The binder covers a stretch of β-strands and adjoining loops on the signal transduction protein TRAP from Salinicoccus. This surface combines exposed hydrophobic side chains with several basic ones and a loop glutamate.

Target sequence: MILIDKDQNYRVIIKENFASIRTNTETKYYTIIENRGDIENSGYCVLNNVYVNEGMEGPFEARFLSRQSNLDTVDGYKALRVMKSESDAYYVILSLWEEEEDFHNWQNSTQYQSTHKKRGTQSGLDRDVVDRAQSFNFRFSLGGE

Starting antibody Fv: VH: QVQLQESGPGLVKPSETLSLTCTVSGFSITGIVWHWVRQAPGKGLEWLGVITYHGGTHYNTPFTSRLTISVDTSKNQFSLKLSSVTAADTAVYYCARFSDTDPDHWGQGTLVTVSS VL: EIVLTQSPDFQSVTPKEKVTITCRASQSVDKYLHWYQQKPDQSPKLLIKHASTLESGIPSRFSGSGSGTDFTLTINSLEAEDAATYYCQQTYDLDLTFGQGTKLEIK

This is the structural model for those sequences.
């Protein structure tokens, strides 16, 4: 499956437990360690690039995998992929949404705020586990054709 | 300098499993995925599959039922197993590394003949 | 799957002539088309990356052009050592494919 950014800044290719993210300057490869839902080239894609501190891969994966079930009940949520970089300290959390509004509604919701209040101490956003200054996300509408 | 070297039996009987190992030296971990490519005598290049350092794999569709690629990171090795071989699997087998930013690397290739 | 069709399959050429080899993809591969040279009993050698970028150590008589579906490898002023088989390869998809090859021989 190929996910194509409408503005052509990102091309994501997913084959079972193997993935690549291609930009204008490079292609980076990932091993998919968790997946939920079906990937489609439609809707709204969020790539959350999380920099995980050396030696904290285990704690990060344990915390993140334990929380992904909360998304199963969220309106407009379609799919999730947790992808471990082959070349650097990043994990990419890919989430797929029916519409951009669905993601923003989730982000502002009580479910999102409840989850984020807990992240500072035990989630994948602890300063001991994640380097927030080096973490970033990209969001884009998927192109049909 | 990165070097790749294929090793394994040069002769395999029909219906058995072809098994090859690629040994990597001069190691670089940046952007690295490892490929197997083969070339039947007098024919073109055929991509078989790819493996990531962490064990993610993707295989060319005709081979998905017969091909297994694996990695042993402690030995800087990755391996190919192709089950239920026939004479059509007779080829030179290459291991290779392709990269957007770094130079290409290919092994010398090893001929594997499938014959009784 | 993305099929790459090269033309011609075979060409007998005189030294110092200009040689043109084409590669046509069954769907767009953007710039992710590469050219390899393979001499008898040798591994393939990368000549051109991303349609037009000459690899280090490759003579400037080699050049590549194109994007999308139509690509060309050009050898300006062919030398005897250029007798080889040439392959295009796409890495646009994770299902990598090669062209069928173009064999160049010296007259």
């Amino acid at each position: 499956m190929i996910l194509i950014d409408k503005d052509q800044n990102y091309r994501v290719i997913i084959k079972e437990n193997f993935a690549s993210i291609r930009t204008n300057t490079e292609t980076k490869y990932y091993t998919i360690i968790e997946n939920r839902g079906d990937i489609e080239n439609s809707g709204y894609c969020v790539l959350n690039n999380v920099y995980v501190n050396e030696g904290m891969e285990g704690p990060f994966e344990a915390r993140f995998l334990s929380r992904q079930s909360n998304l199963d009940t969220v309106d407009g949520y379609k799919a999730l992929r947790v992808m471990k970089s082959e070349s650097d300290a990043y994990y990419v959390i890919l989430s797929l949404w029916e519409e951009e509004e669905d993601f923003h509604n989730w982000q502002n919701s009580t479910q999102y705020q409840s989850t984020h209040k807990k992240r500072g101490t035990q989630s994948g956003l602890d300063r001991d586990v994640v380097d927030r200054a080096q973490s970033f996300n990209f969001r884009f509408s998927l192109g049909g054709e | 300098q990165v070097q790749l070297q294929e090793s394994g039996p040069g002769l395999v009987k029909p219906s058995e499993t072809l098994s090859l190992t690629c040994t990597v030296s001069g190691f670089s971990i940046t952007g690295i995925v490892w490929h197997w490519v083969r070339q039947a005598p007098g024919k073109g290049l055929e991509w078989l599959g790819v493996i990531t350092y962490h064990g993610g794999t993707h295989y060319n569709t005709p081979f998905t039922s017969r091909l297994t690629i694996s990695v042993d990171t402690s030995k800087n090795q990755f391996s190919l197993k192709l089950s239920s071989v026939t004479a059509a699997d007779t080829a030179v087998y290459y291991c290779a590394r392709f990269s957007d930013t770094d130079p290409d690397h290919w092994g010398q290739g090893t001929l594997v003949t499938v014959s009784s | 799957e993305i099929v790459l069709t090269q033309s011609p399959d075979f060409q007998s050429v005189t030294p110092k002539e200009k040689v043109t080899i084409t590669c046509r993809a069954s769907q767009s591969v953007d710039k992710y088309l590469h050219w390899y040279q393979q001499k008898p009993d040798q591994s393939p050698k990368l000549l051109i990356k991303h349609a037009s970028t000459l690899e280090s150590g490759i003579p400037s008589r080699f050049s590549g052009s194109g994007s999308g579906t139509d690509f060309t490898l050009t050898i300006n002023s062919l030398e005897a050592e250029d007798a080889a088989t040439y392959y295009c390869q796409q890495t646009y998809d994770l299902d990598l494919t090669f062209g069928q090859g173009t064999k160049l021989e010296i007259k």

Binder residues are marked HC (heavy chain) or LC (light chain) and numbered sequentially along each chain; unmarked residues are the target's. All structures and binding effects are computed from modelled interfaces, not measured.

At the start, the heavy chain gathers around F18, with CDR-H2 reaching N17, T31 and E86 and CDR-H3 bonding to T27. The light chain covers R11, I13, K15 and R22.

## Variant 1: HC G31->F

HC G31, in CDR-H1, only grazes S87. The phenylalanine variant is predicted to perform worse than the starting design. It has no reliable pose, so I can only suspect that the ring lacks room beside this loop.

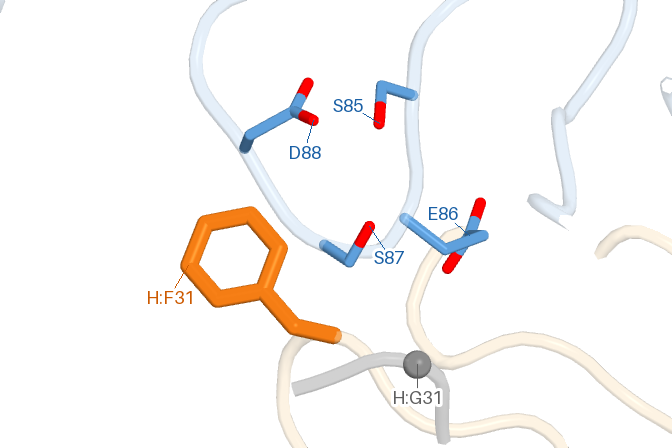
HC G31->F overlaid on the earlier pose near S85, E86 and S87, with the old side chain gray, the new one orange and target residues blue. Here and below, any dashes link polar atoms that lie close in one sampled model; the text follows the consensus of the predictions, so the two can differ.

## Variant 2: LC Y92->K

LC Y92, in CDR-L3, lies against R11 and hydrogen-bonds to it, while its backbone bonds to R22. The lysine variant is modelled as the weaker binder. Its placement is uncertain, but a positive charge between two arginines is probably unwelcome.

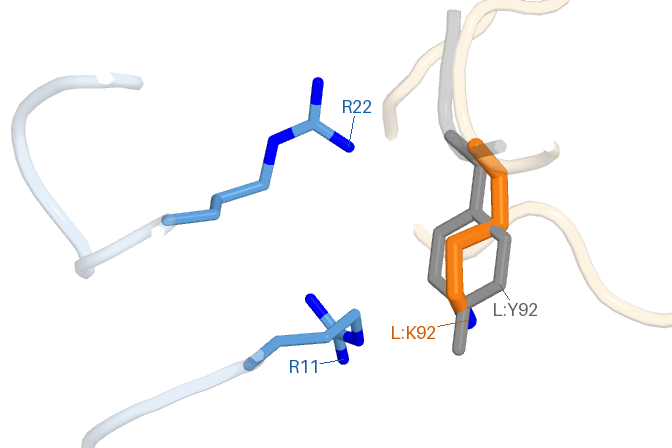
LC Y92->K overlaid on the earlier pose beside R11 and R22.

## Variant 3: HC T52->M

HC T52, in CDR-H2, rests on F18 and E86 and hydrogen-bonds to T31 and E86. For predicted binding, methionine is detrimental. No dependable pose emerges; the longer side chain gives up the hydroxyl and may crowd the site.

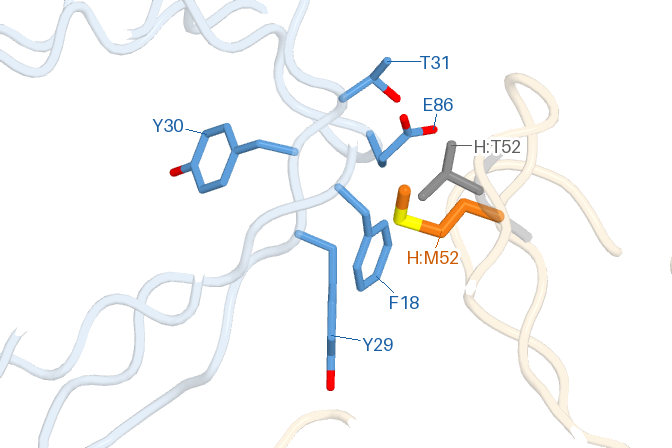
HC T52->M among F18, Y29, T31 and E86.

## Variant 4: HC T52->N + HC Y53->I + HC G56->E

HC T52 touches F18, T31 and E86, the HC Y53 backbone bonds to E86, and HC G56 brushes N17, F18 and T31. The computed direction for binding is downward. With three substitutions and no settled pose, I cannot assign the loss to any one.

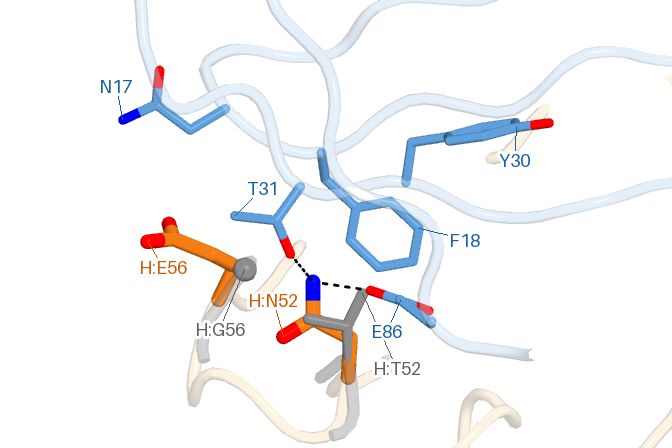
HC T52->N + HC G56->E near N17, F18, T31 and E86.

## Variant 5: HC H58->L

HC H58, in CDR-H2, sits against K15 and F18. Should it become leucine, recognition is expected to improve, making this the best design so far. Leucine touches the same residues. It may fit the phenyl ring and the lysine's aliphatic stem better in this setting, though the contacts alone do not explain the gain.

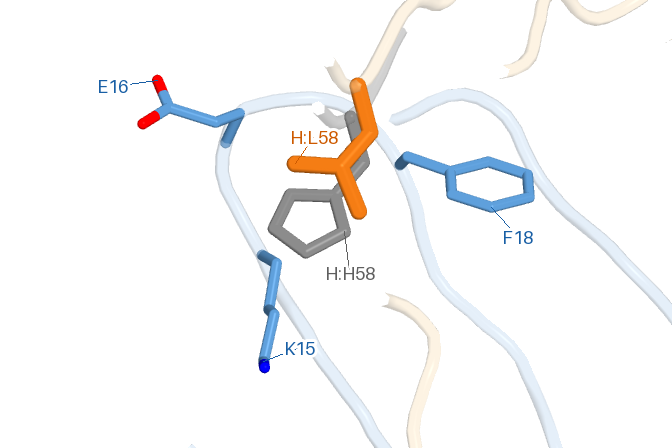
HC H58->L beside K15, E16 and F18.

## Variant 6: HC H54->Y

HC H54 leans on K84 and E86, bonding to E86 through both backbone and side chain. With tyrosine in place, predicted binding falls sharply. The model finds no convincing pose, perhaps because the larger ring cannot reproduce the imidazole's bonding geometry.

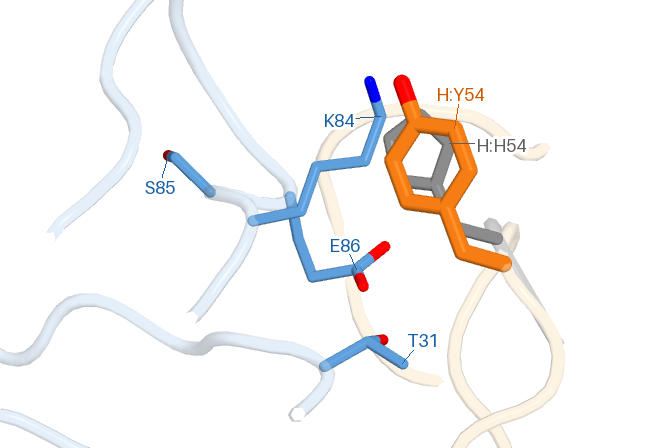
HC H54->Y near T31, K84 and E86.

## Variant 7: HC T57->S

HC T57 bonds to N17 through its backbone. The serine variant is predicted to perform better than the best design so far, and is carried forward along with HC L58.

The N17 bond persists, and the changes appear elsewhere. The backbones of HC G55 and HC G56 now bond to N17 and T31 respectively, HC V33 reaches E86, and HC H54 loses its backbone bond to E86. Removing the β-branch plausibly lets CDR-H2 settle differently against the target.

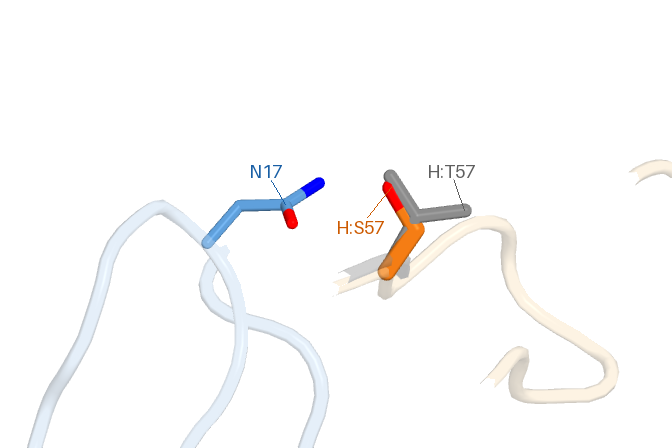
HC T57->S next to N17.

## Variant 8: HC V33->Y + HC T52->W + HC G56->S

HC V33, in CDR-H1, contacts F18, Y29 and E86. HC T52 meets F18, T31 and E86, and the HC G56 backbone bonds to T31. Built from the best design so far, this variant is modelled as much the weaker binder. It cannot be placed reliably, but enlarging all three residues probably overfills the space around F18.

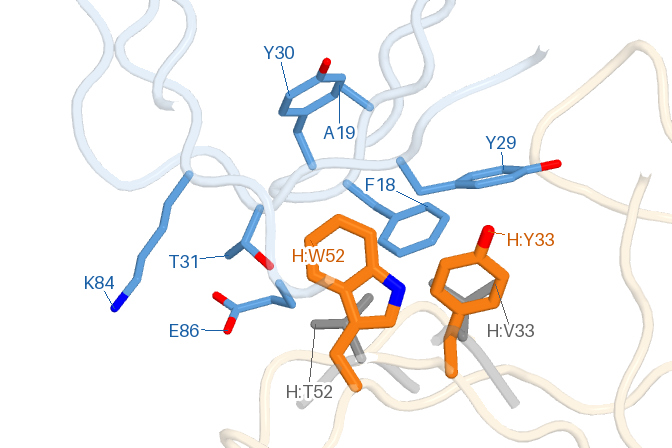
HC V33->Y + HC T52->W around F18, Y29, T31 and E86.

## Variant 9: HC T30->S + HC Y53->G + LC D95->P

HC T30 has no persistent target contact, the HC Y53 backbone bonds to E86, and LC D95 forms a salt bridge with K15. As far as predicted binding goes, the combination is strongly detrimental. The pose is unresolved. Proline cannot keep the salt bridge and glycine may loosen CDR-H2, but their effects are not separable.

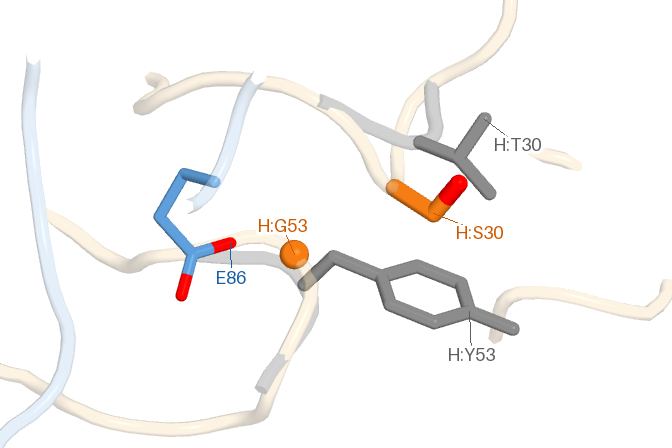
HC T30->S + HC Y53->G overlaid on the earlier pose, with E86.

## Variant 10: HC L58->H

HC L58 rests on K15 and F18, and this substitution restores the starting histidine, now beside HC S57. Computed binding heads steeply downward, and no trustworthy pose remains. Histidine made those same contacts at the start, so they do not explain the drop; its fit may depend on the rest of the loop.

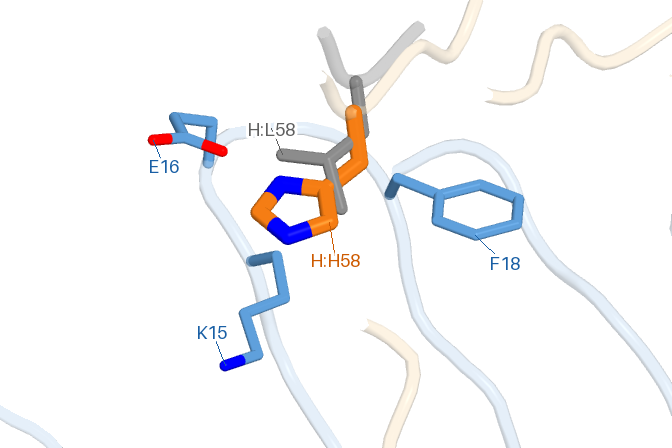
HC L58->H beside K15, E16 and F18.

## Variant 11: HC G31->Y + HC G55->Q + LC Y32->D

HC G31 skims E86 and S87, the HC G55 backbone bonds to N17, and LC Y32, in CDR-L1, lies against R22. Should all three change, recognition is expected to deteriorate badly. Without a firm pose, either glycine replacement or the lost ring against R22 could be responsible.

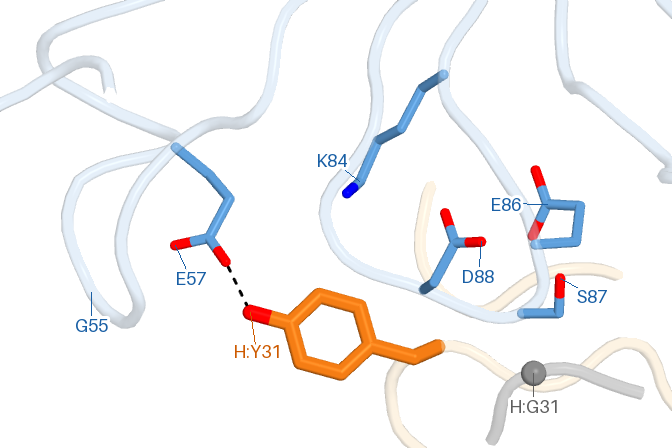
HC G31->Y near K84, E86, S87 and D88.

## Variant 12: HC Y53->S + HC L58->H + LC T91->D

HC Y53 and LC T91 use their backbones to bond to E86 and R22 respectively, while HC L58 touches K15 and F18. With these substitutions in place, predicted binding rises greatly, giving a new best design so far.

Both backbone bonds survive, and each gains a side-chain partner: HC S53 hydrogen-bonds to E86, and LC D91 forms a salt bridge with R22. HC H58 keeps leucine's contacts. Elsewhere, the HC G31 backbone bonds to E86 and LC L94 reaches S20, while HC V33 and HC T52 let go of E86.

Since HC L58->H alone did poorly, the gain presumably comes from the other two substitutions, which offer a hydroxyl to a carboxylate and an acid to an arginine. Neither is tested alone.

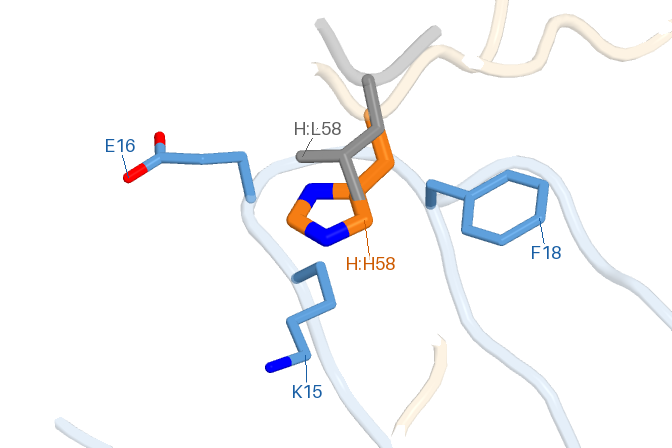
HC L58->H, one of this variant's substitutions, with K15, E16 and F18.

## Variant 13: HC G31->N

HC G31 now bonds to E86 through its backbone. The asparagine variant is predicted to perform worse than the best design so far. Asparagine presses against E86 without that bond, and renewed E86 contacts from HC T52 and HC H54 apparently do not compensate. As with phenylalanine, a side chain here may hinder close approach.

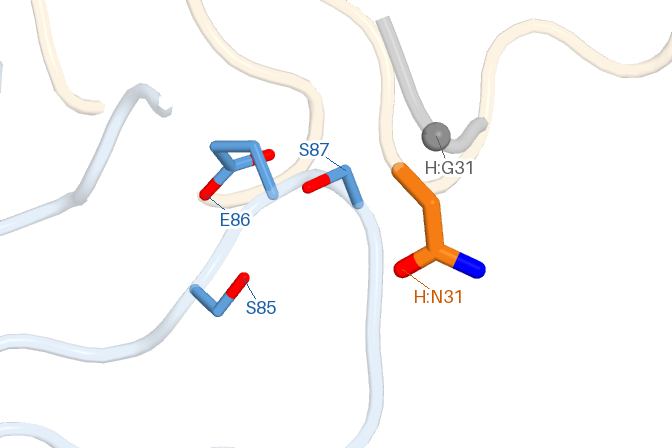
HC G31->N beside S85, E86 and S87.

## Variant 14: HC T52->I + HC S53->N + LC Y92->L

HC T52 touches F18 and bonds to T31, HC S53 holds E86, and LC Y92 lies on R11 with its backbone bonded to R22. This variant is modelled as by far the weaker binder.

HC I52 contacts F18, Y29, Y30 and E86 but lacks the T31 bond, and HC N53 hardly reaches E86. The backbone bonds from HC G31 and HC G55 go too, as does the HC H54 contact with T31. LC L92 keeps tyrosine's contacts, and LC D93 picks up I2. The likeliest reading is that extra packing cannot replace the heavy chain's hydrogen bonds.

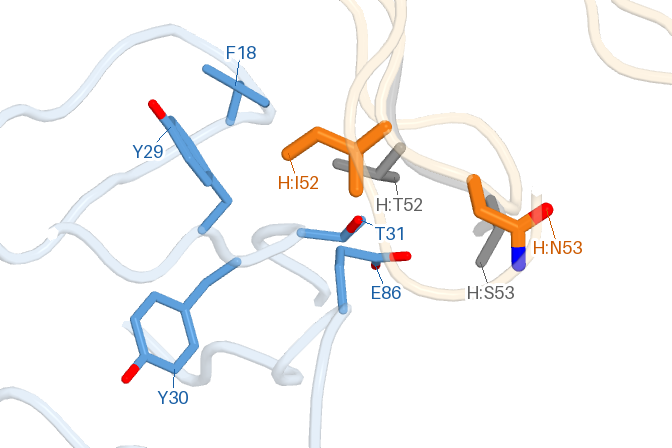
HC T52->I + HC S53->N among F18, Y29, Y30, T31 and E86.

## Variant 15: LC Y92->Q

LC Y92 still rests on R11 and bonds to R22 through its backbone. For predicted binding, glutamine is about neutral, so tyrosine stays. Glutamine only brushes I2, R11, I13 and R22, which suggests that the ring is dispensable here, possibly because LC D91 now holds R22.

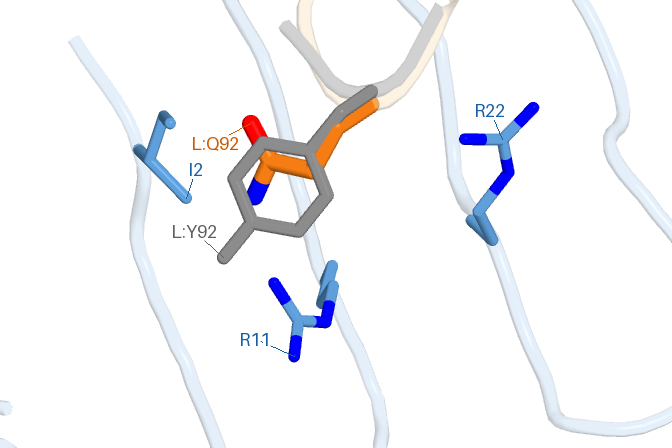
LC Y92->Q near I2, R11 and R22.

## The best design and what the target wants

The overall best is variant 12, predicted to bind far better than the start, with a confidently modelled interface. It carries HC Y53->S + HC T57->S + LC T91->D, with the original histidine at HC 58.

Final sequence: VH: QVQLQESGPGLVKPSETLSLTCTVSGFSITGIVWHWVRQAPGKGLEWLGVITSHGGSHYNTPFTSRLTISVDTSKNQFSLKLSSVTAADTAVYYCARFSDTDPDHWGQGTLVTVSS VL: EIVLTQSPDFQSVTPKEKVTITCRASQSVDKYLHWYQQKPDQSPKLLIKHASTLESGIPSRFSGSGSGTDFTLTINSLEAEDAATYYCQQDYDLDLTFGQGTKLEIK

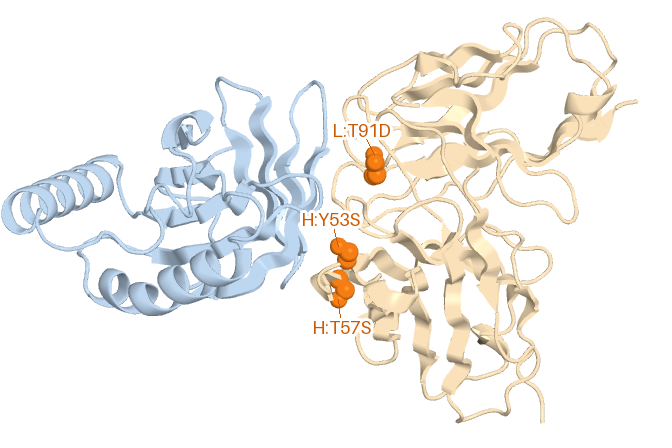
The final complex, with the target pale blue, the binder pale orange and side chains that differ from the start as orange spheres.

The predictions favor a compact, hydrogen-bonding heavy-chain surface: HC G31 and HC S53 at E86, HC T52 at T31, HC H54 against K84, and HC G55 and HC S57 presenting their backbones to N17. F18 is covered by modest side chains at HC V50, HC T52, HC 58 and LC L94, with the choice of leucine or histidine at HC 58 depending on context. In the light chain, the best model pairs acids with bases, LC D91 with R22 and LC D95 with K15, while LC 92 accepts tyrosine or glutamine. The bonds from HC D100 to T27 and LC K31 to N24 persist but are untested.

The predictions disfavor replacing HC G31, enlarging HC T52 or HC H54, putting a positive charge at LC 92, and trading the heavy chain's hydrogen bonds for hydrophobic bulk.